# Designing a minibinder against an Acb2/Tad1 hairpin domain

The target is an Acb2/Tad1 hairpin domain-containing protein from Nostocales.

Target sequence: MVKLIMDIPIEEYFRYHPPTPGSDRVRKHDRINALALEFAKAVDVEIEDPQCKQFAIFALQQARMFANQGITVDEIRQNLNAEQ

Starting binder sequence: GDEERAALEEVLAAQKEMVKEDADASSGAKLKAAIENYLAVSGNAFLVKMLSMLKTSVEFYLSQPLPEAREGVLGDLKDQVRFVIAIVEEHLAQ

Co-folded model of the target and the binder:
């Protein structure tokens, strides 16, 4: 069973949560994406084996997705706390 | 064999639907099911591992409880699906 994220009220599951203007979220996403790209470039240069290279790049795409979602969830939590 | 190839072609079709602009949770569910069918009949260890990883990403997308949280994941998921499409197409071309 997947746990719900934090103590989010049920109403928030049916409301659109746009990014907060001026938030640190864009900077965090940009940093995560830039680091993943740097890692992927190193993999591309240093590894010749095609299967290991493909798995490493794919795993980086997964890690990026999970990290970026964590940034989004953190912002949603912060916005809900600030509105109280 | 022929069953394995047919199942992989269904994965590719579901992947192509998943990368369309109007893809949604229904597209994700269809991709998950197509992957599950392929895993049931495949003897290709490389594709089994790669598609199992992709299935995990699709399940993560489908598990997001908030609509904008699901939308935020979708772009990153599409990047992964596009990457794997190229790999699947190479295997089908052989």
């Amino acid at each position: 069973m997947v746990k719900l994220i934090m103590d989010i009220p049920i109403e928030e599951y049916f409301r659109y949560h746009p990014p907060t203007p001026g938030s640190d979220r864009v900077r965090k996403h940009d940093r995560i994406n830039a680091l993943a790209l740097e890692f992927a470039k190193a993999v591309d240069v240093e590894i010749e084996d095609p299967q290991c290279k493909q798995f490493a790049i794919f795993a980086l795409q997964q890690a990026r997705m999970f990290a970026n979602q964590g940034i989004t969830v953190d912002e949603i939590r912060q916005n809900l706390n600030a509105e109280q | 064999g022929d069953e394995e190839r047919a199942a992989l072609e269904e994965v590719l079709a579901a992947q192509k639907e998943m990368v369309k602009e109007d893809a949604d949770a229904s597209s994700g569910a269809k991709l998950k099911a197509a992957i599950e069918n392929y895993l049931a009949v495949s003897g290709n260890a490389f594709l089994v591992k790669m598609l199992s990883m992709l299935k995990t990403s699709v399940e993560f997308y489908l598990s997001q409880p908030l609509p904008e949280a699901r939308e935020g994941v979708l772009g990153d998921l599409k990047d992964q699906v596009r990457f794997v499409i190229a790999i699947v197409e190479e295997h089908l071309a052989q």

All structures and binding outcomes here are computed predictions, and none has been measured.

## Leu66 to Ile, Leu77 to Gln, Phe83 to His

Q: The binder's loop residue Leu66 packs on target Tyr13 and Ile76. In binder helix 4, Leu77 grazes target Met65, and Phe83 lies against target Gln54, Ile57, Phe58 and Gln61. How do these substitutions affect predicted binding strength?

A: It decreases sharply, and no reliable pose emerges. Histidine is smaller and more polar than phenylalanine and may cover this largely nonpolar patch poorly, though the other substitutions could contribute.

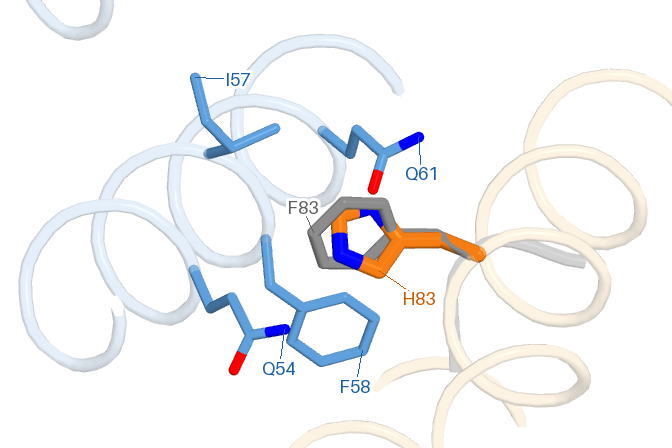
Binder Phe83 to His beside target Gln54, Ile57, Phe58 and Gln61, with the old side chain gray, the new one orange and target residues blue. Only one of the repeated predictions is pictured each time, with dashes for its possible hydrogen bonds; the text follows the consensus of the predictions, so the two can differ.

## Leu66 to Ile, Gln80 to Arg, Phe83 to Leu

Q: Binder Leu66 and Phe83 sit as before, and Gln80 in helix 4 packs on target Phe58, Gln61 and Gln62. Can this design out-bind the starting design in the prediction?

A: No, it falls far short and has no dependable placement. Arginine may be too long and charged for this site, and leucine lacks the broad ring face at position 83.

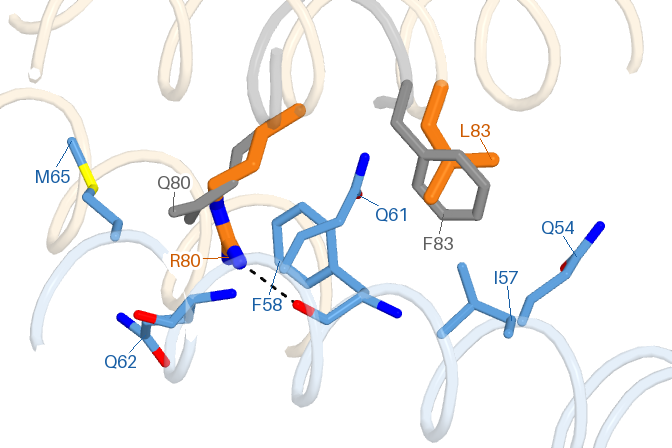
Binder Gln80 to Arg and Phe83 to Leu near target Ile57, Phe58, Gln61 and Gln62.

## Met50 to Leu, Pro65 to Ala, Asp76 to His

Q: Binder Met50 in helix 3 touches target Gln54, Phe55 and Phe58, and the loop's Pro65 touches target Tyr13. Binder Asp76 in helix 4 forms a salt bridge with target Arg64, hydrogen-bonds to Asn68 and packs on Met65. How does this design compare with the start?

A: It probably underperforms, and its pose is uncertain. Histidine lacks the negative charge that pairs with target Arg64, a plausible cause that is not tested alone.

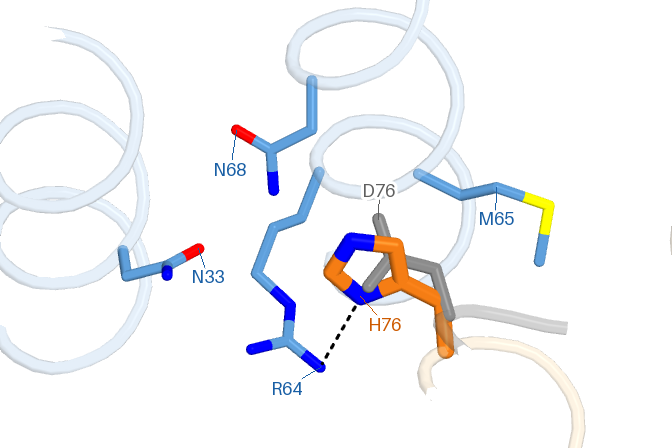
Binder Asp76 to His near target Arg64, Met65 and Asn68.

## Ser57 to Thr, Phe60 to Leu

Q: In binder helix 3, Ser57 hydrogen-bonds to target Gln62, and Phe60 rests on target Met65, Phe66 and Gln69. Does this design retain less predicted affinity than the start?

A: Yes, much less, with no trustworthy pose. Threonine's extra methyl may crowd the interface, or leucine may lose ring packing without offering a polar contact in return.

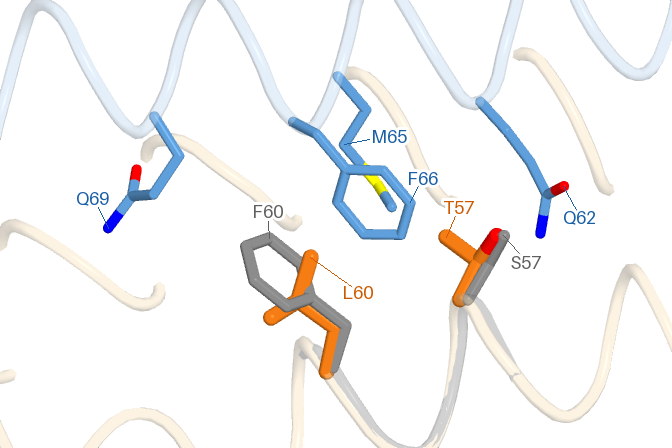
Binder Ser57 to Thr and Phe60 to Leu, overlaid on the earlier pose, near target Gln62, Met65, Phe66 and Gln69.

## Met50 to Leu, Glu68 to Leu

Q: Binder Met50 lies on target Gln54, Phe55 and Phe58. Glu68 in binder helix 4 touches target Tyr16 and His17, hydrogen-bonding to the latter's backbone. How is this design predicted to fare against the start?

A: It fares better and becomes the best design so far. Binder Leu50 keeps target Phe55 and Phe58, while Leu68 only brushes target Ile76. Binder Phe46 gains target Gln54 and Asp76 adds packing on target Arg64, though Pro65 leaves target Tyr13. Leucine may fit the aromatic pair well, but neither substitution is isolated.

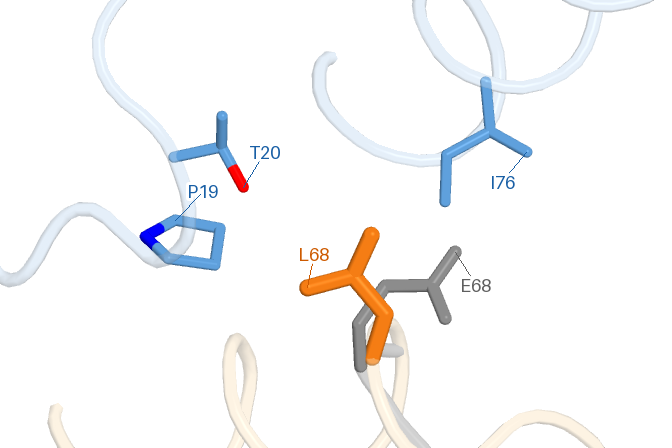
Binder Glu68 to Leu, overlaid on the new pose, near target Pro19, Thr20 and Ile76.

## Phe46 to Gln, Phe83 to Val

Q: Binder Phe46 in helix 3 covers target Gln51, Gln54 and Phe55, while Phe83 covers target Gln54, Ile57, Phe58 and Gln61. What is the impact on predicted binding strength?

A: It decreases, and the binder cannot be placed with confidence. Removing both rings probably leaves too little nonpolar surface against this target helix.

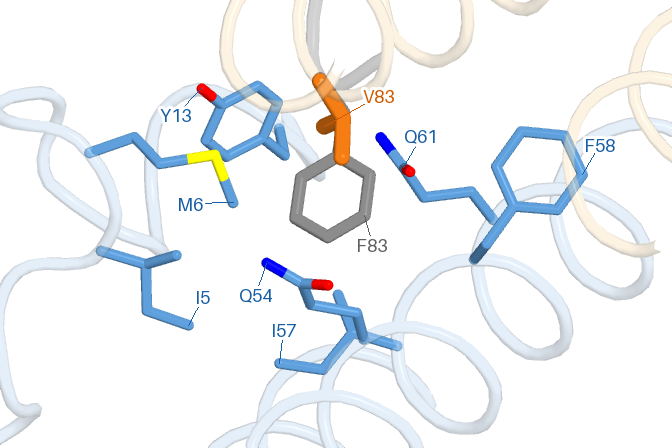
Binder Phe83 to Val, overlaid on the earlier pose, near target Gln54, Ile57, Phe58 and Gln61.

## Leu50 to Phe, Asp79 to Pro

Q: Binder Leu50 packs on target Phe55 and Phe58. Asp79 in binder helix 4 forms a salt bridge with target Arg64, and its backbone hydrogen-bonds to target Gln61. Can this design out-bind the best design so far in the model?

A: No, it falls short. Binder Phe50 adds target Gln54, but Pro79 hardly reaches target Gln61 or Arg64, and binder Phe46, Asp76 and Phe83 each lose some packing. Proline removes the charge and tends to distort helices, making it the likelier cause.

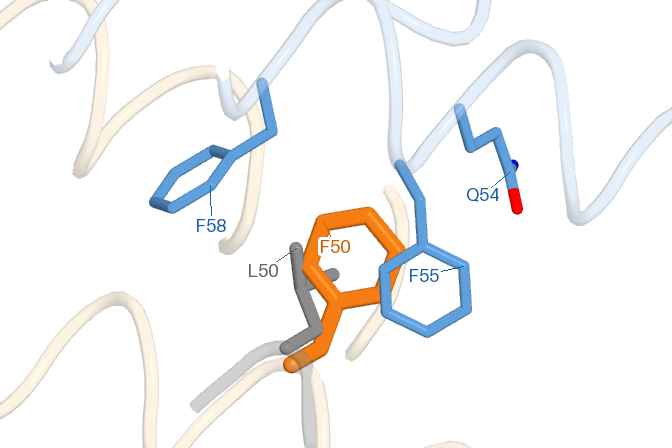
Binder Leu50 to Phe beside target Gln54, Phe55 and Phe58.

## Phe60 to Asn

Q: The ring of binder Phe60 rests on target Met65, Phe66 and Gln69. How does asparagine compare with the best design so far?

A: It probably outperforms it, and Asn60 is carried forward. It still packs on target Met65 and Phe66 and now hydrogen-bonds to Gln69. Binder Ser57 gains target Met65 and Leu66 gains target Ile76, while Gln64 loses its packing on target Gln69. A compact amide seems to suit this partly polar site, supplying a hydrogen bond that neither phenylalanine nor leucine can.

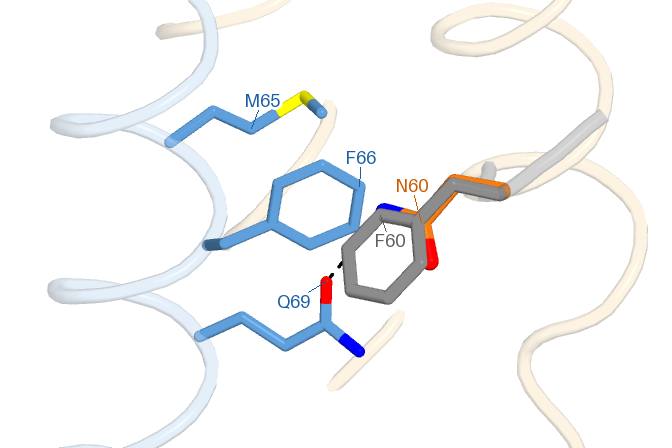
Binder Phe60 to Asn beside target Met65, Phe66 and Gln69.

## Leu50 to Met, Leu54 to Gln

Q: In binder helix 3, Leu50 touches target Phe55 and Phe58, and Leu54 also touches Phe58. Does this design retain less predicted affinity than the best design so far?

A: Yes, it retains less. Binder Met50 adds target Gln54, and the binder's new Gln54 still meets target Phe58. However, binder Asn60 leaves target Met65, and binder Gln64 and Gln80 lose hydrogen bonds to target Gln69 and Gln61, respectively. A polar amide may partner the ring poorly, or methionine may fit less well.

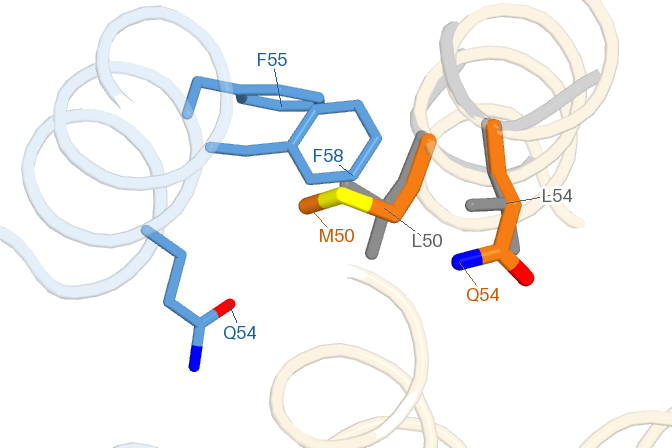
Binder Leu50 to Met and Leu54 to Gln beside target Gln54, Phe55 and Phe58.

## Gly75 to Met

Q: Binder Gly75 in helix 4 just brushes the target's loop residue His17. How is methionine predicted to fare against the best design so far?

A: It fares about equally and is not kept. Binder Met75 packs on target His17, but binder Gln64, Leu66 and Asp76 each lose a contact, which may offset the gain.

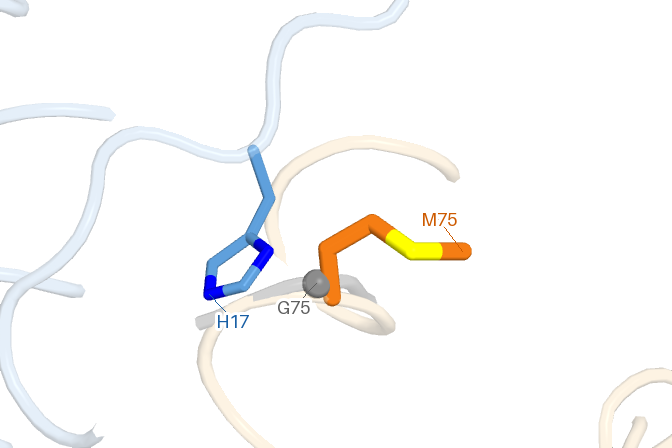
Binder Gly75 to Met beside target His17.

## Ala25 to Leu, Leu66 to Tyr, Leu68 to Glu

Q: Binder Ala25 in helix 2 has no steady target contact, Leu66 packs on target Ile76, and Leu68 now rests on target Pro19. What happens to predicted binding strength?

A: It increases, and all three substitutions are kept. Binder Tyr66 spans target Val73 and Ile76, Glu68 forms a salt bridge with target Arg25, and Leu25 stays off the interface. Binder Ala69 gains target Thr72, while Gln64 loses its hydrogen bond to target Gln69. The larger ring and charge pair may both help. Glutamate has a different partner than at the start, so its value may depend on its surroundings.

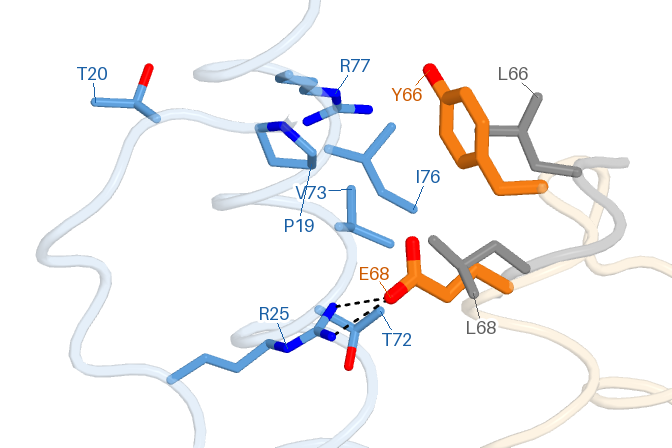
Binder Leu66 to Tyr and Leu68 to Glu near target Pro19, Arg25, Val73 and Ile76.

## Phe83 to Val, Ile87 to His

Q: Binder Phe83 covers target Gln54, Ile57, Phe58 and Gln61, and Ile87, a helical turn along, packs on target Gln54. Is this design expected to out-bind the best design so far?

A: No, it falls far short, with no credible pose. Histidine, leucine and valine at position 83 all accompany this result, suggesting that phenylalanine matters, although it is never replaced alone.

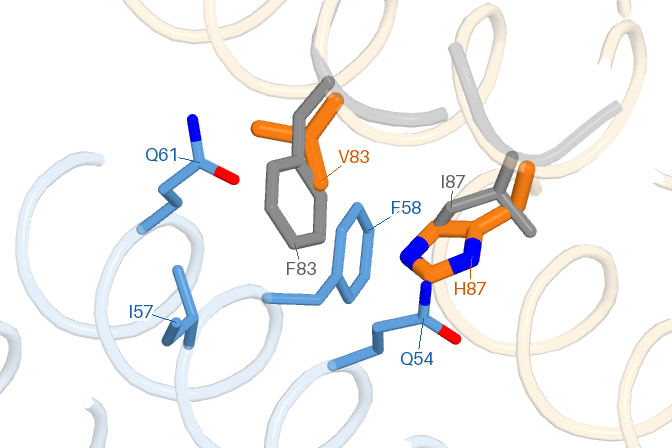
Binder Phe83 to Val and Ile87 to His, overlaid on the earlier pose, near target Gln54, Ile57, Phe58 and Gln61.

## Phe46 to Ser, Glu68 to Leu, Asp79 to Val

Q: Binder Phe46 covers target Gln51, Gln54 and Phe55. Binder Glu68 pairs with target Arg25, and Asp79 with target Arg64 and Gln61. How does this design compare with the best design so far?

A: It probably underperforms by a wide margin. Binder Ser46 hydrogen-bonds to target Gln51, Leu68 touches target Thr72, and Val79 scarcely reaches its old partners. Binder Asp76 and Gln80 also lose hydrogen bonds. Losing the ring and both salt bridges likely outweighs the new contacts.

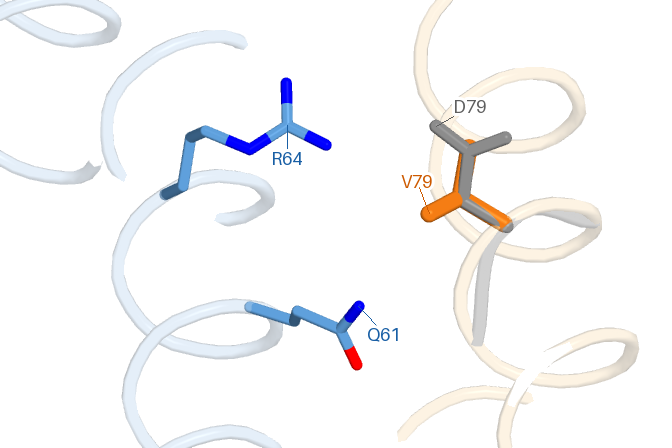
Binder Asp79 to Val, overlaid on the new pose, near target Gln61 and Arg64.

## Met53 to Tyr, Tyr66 to His, Ile87 to Phe

Q: Binder Met53 in helix 3 packs on target Phe55 and Phe58, its backbone hydrogen-bonding to target Gln62. Binder Tyr66 touches target Val73 and Ile76, and Ile87 touches target Gln54. Does this design retain less predicted affinity than the best design so far?

A: Yes, far less. Binder Tyr53 and Phe87 keep the old partners, and His66 loses only target Val73. These contacts do not explain so large a drop.

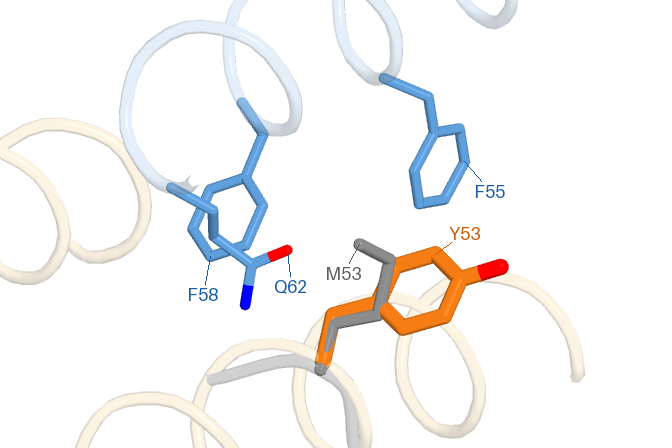
Binder Met53 to Tyr, overlaid on the new pose, beside target Phe55, Phe58 and Gln62.

## Gly43 to Asp, Leu51 to Phe, Ala69 to Val

Q: Binder Gly43 in a loop and Leu51 in helix 3 make no steady target contact, while Ala69 in helix 4 touches target Thr72. How is this design predicted to fare against the best design so far?

A: It fares better, and all three are carried forward. Binder Val69 reaches target Gln69, Thr72 and Val73, and Asp79 gains packing and a hydrogen bond at target Arg15. Binder Tyr66 leaves target Val73, and Gln80 loses a hydrogen bond. Valine plausibly fills spare room, though binder Asp43 and Phe51, still off the interface, could act through the fold.

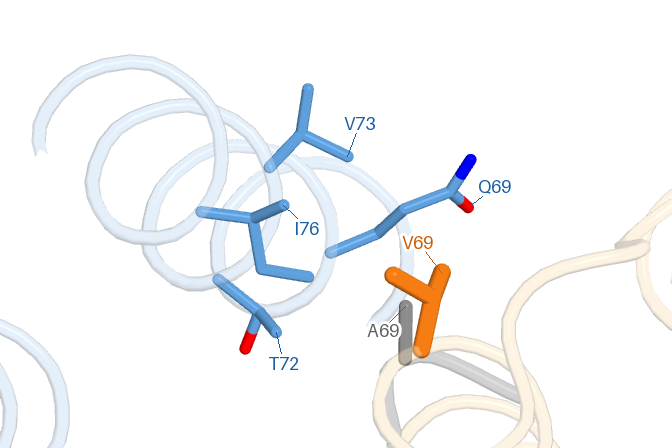
Binder Ala69 to Val, overlaid on the new pose, near target Gln69, Thr72, Val73 and Ile76.

## Gln80 to Lys, Arg82 to Lys, Val84 to Ile

Q: In binder helix 4, Gln80 packs on target Phe58, Gln61 and Gln62, Arg82 lies against the like-charged target Arg15, and Val84 touches target Phe58. How does predicted binding strength respond?

A: It decreases sharply, leaving no reliable pose. As with arginine earlier, a positive charge at position 80 may be poorly tolerated, though isoleucine could also crowd target Phe58.

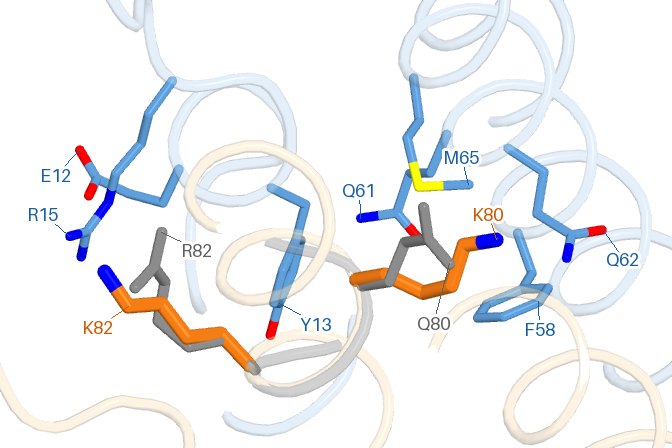
Binder Gln80 to Lys and Arg82 to Lys, overlaid on the earlier pose, near target Arg15, Phe58, Gln61 and Gln62.

## Glu89 to Asp

Q: Binder Glu89 in helix 4 has no steady target contact. Can aspartate out-bind the best design so far in the prediction?

A: No, it roughly ties and is not kept. Binder Asp89 also stays off the target, while Phe46 loses its contact with target Gln54. Keeping the charge at a noncontacting position probably changes little.

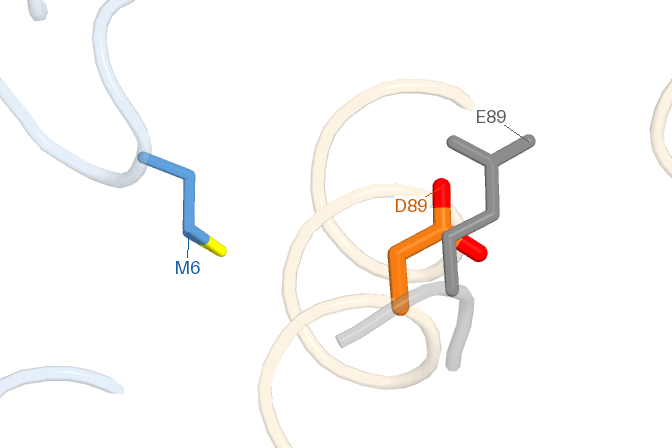
Binder Glu89 to Asp near target Met6.

## The best design and what the target wants

The best design overall carries Ala25 to Leu, Gly43 to Asp, Met50 to Leu, Leu51 to Phe, Phe60 to Asn, Leu66 to Tyr and Ala69 to Val, with Glu68 restored. It is predicted to bind far better than the start, with a confidently modelled interface.

Final binder sequence: GDEERAALEEVLAAQKEMVKEDADLSSGAKLKAAIENYLAVSDNAFLVKLFSMLKTSVENYLSQPYPEVREGVLGDLKDQVRFVIAIVEEHLAQ

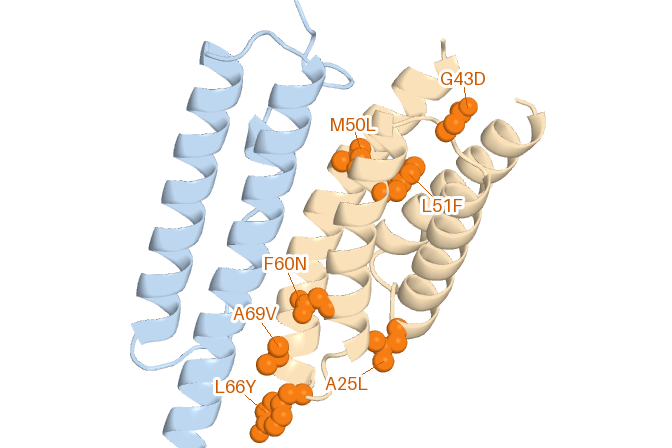
The final complex, with the target pale blue, the binder pale orange and side chains that differ from the start as orange spheres.

The predictions favor nonpolar cover around target Phe55 and Phe58, supplied by binder Phe46, Leu50, Met53, Leu54, Phe83 and Val84, with Ile87 alongside. They favor neutral polar residues nearby: binder Ser57 and Gln80 at target Gln62, and Asn60 at target Gln69, the only gain traced to a single substitution. Binder Val69 offers compact packing on target Thr72 and Val73. Acidic side chains suit the target's arginines, with binder Asp76 and Asp79 at Arg64 and, less consistently, Glu68 at Arg25.

The predictions disfavor replacing binder Phe46 or Phe83, placing a positive charge at position 80, removing the acid at 76 or 79, and putting proline within helix 4. Each of these warnings rests on combined substitutions, so no single residue's role in them is certain.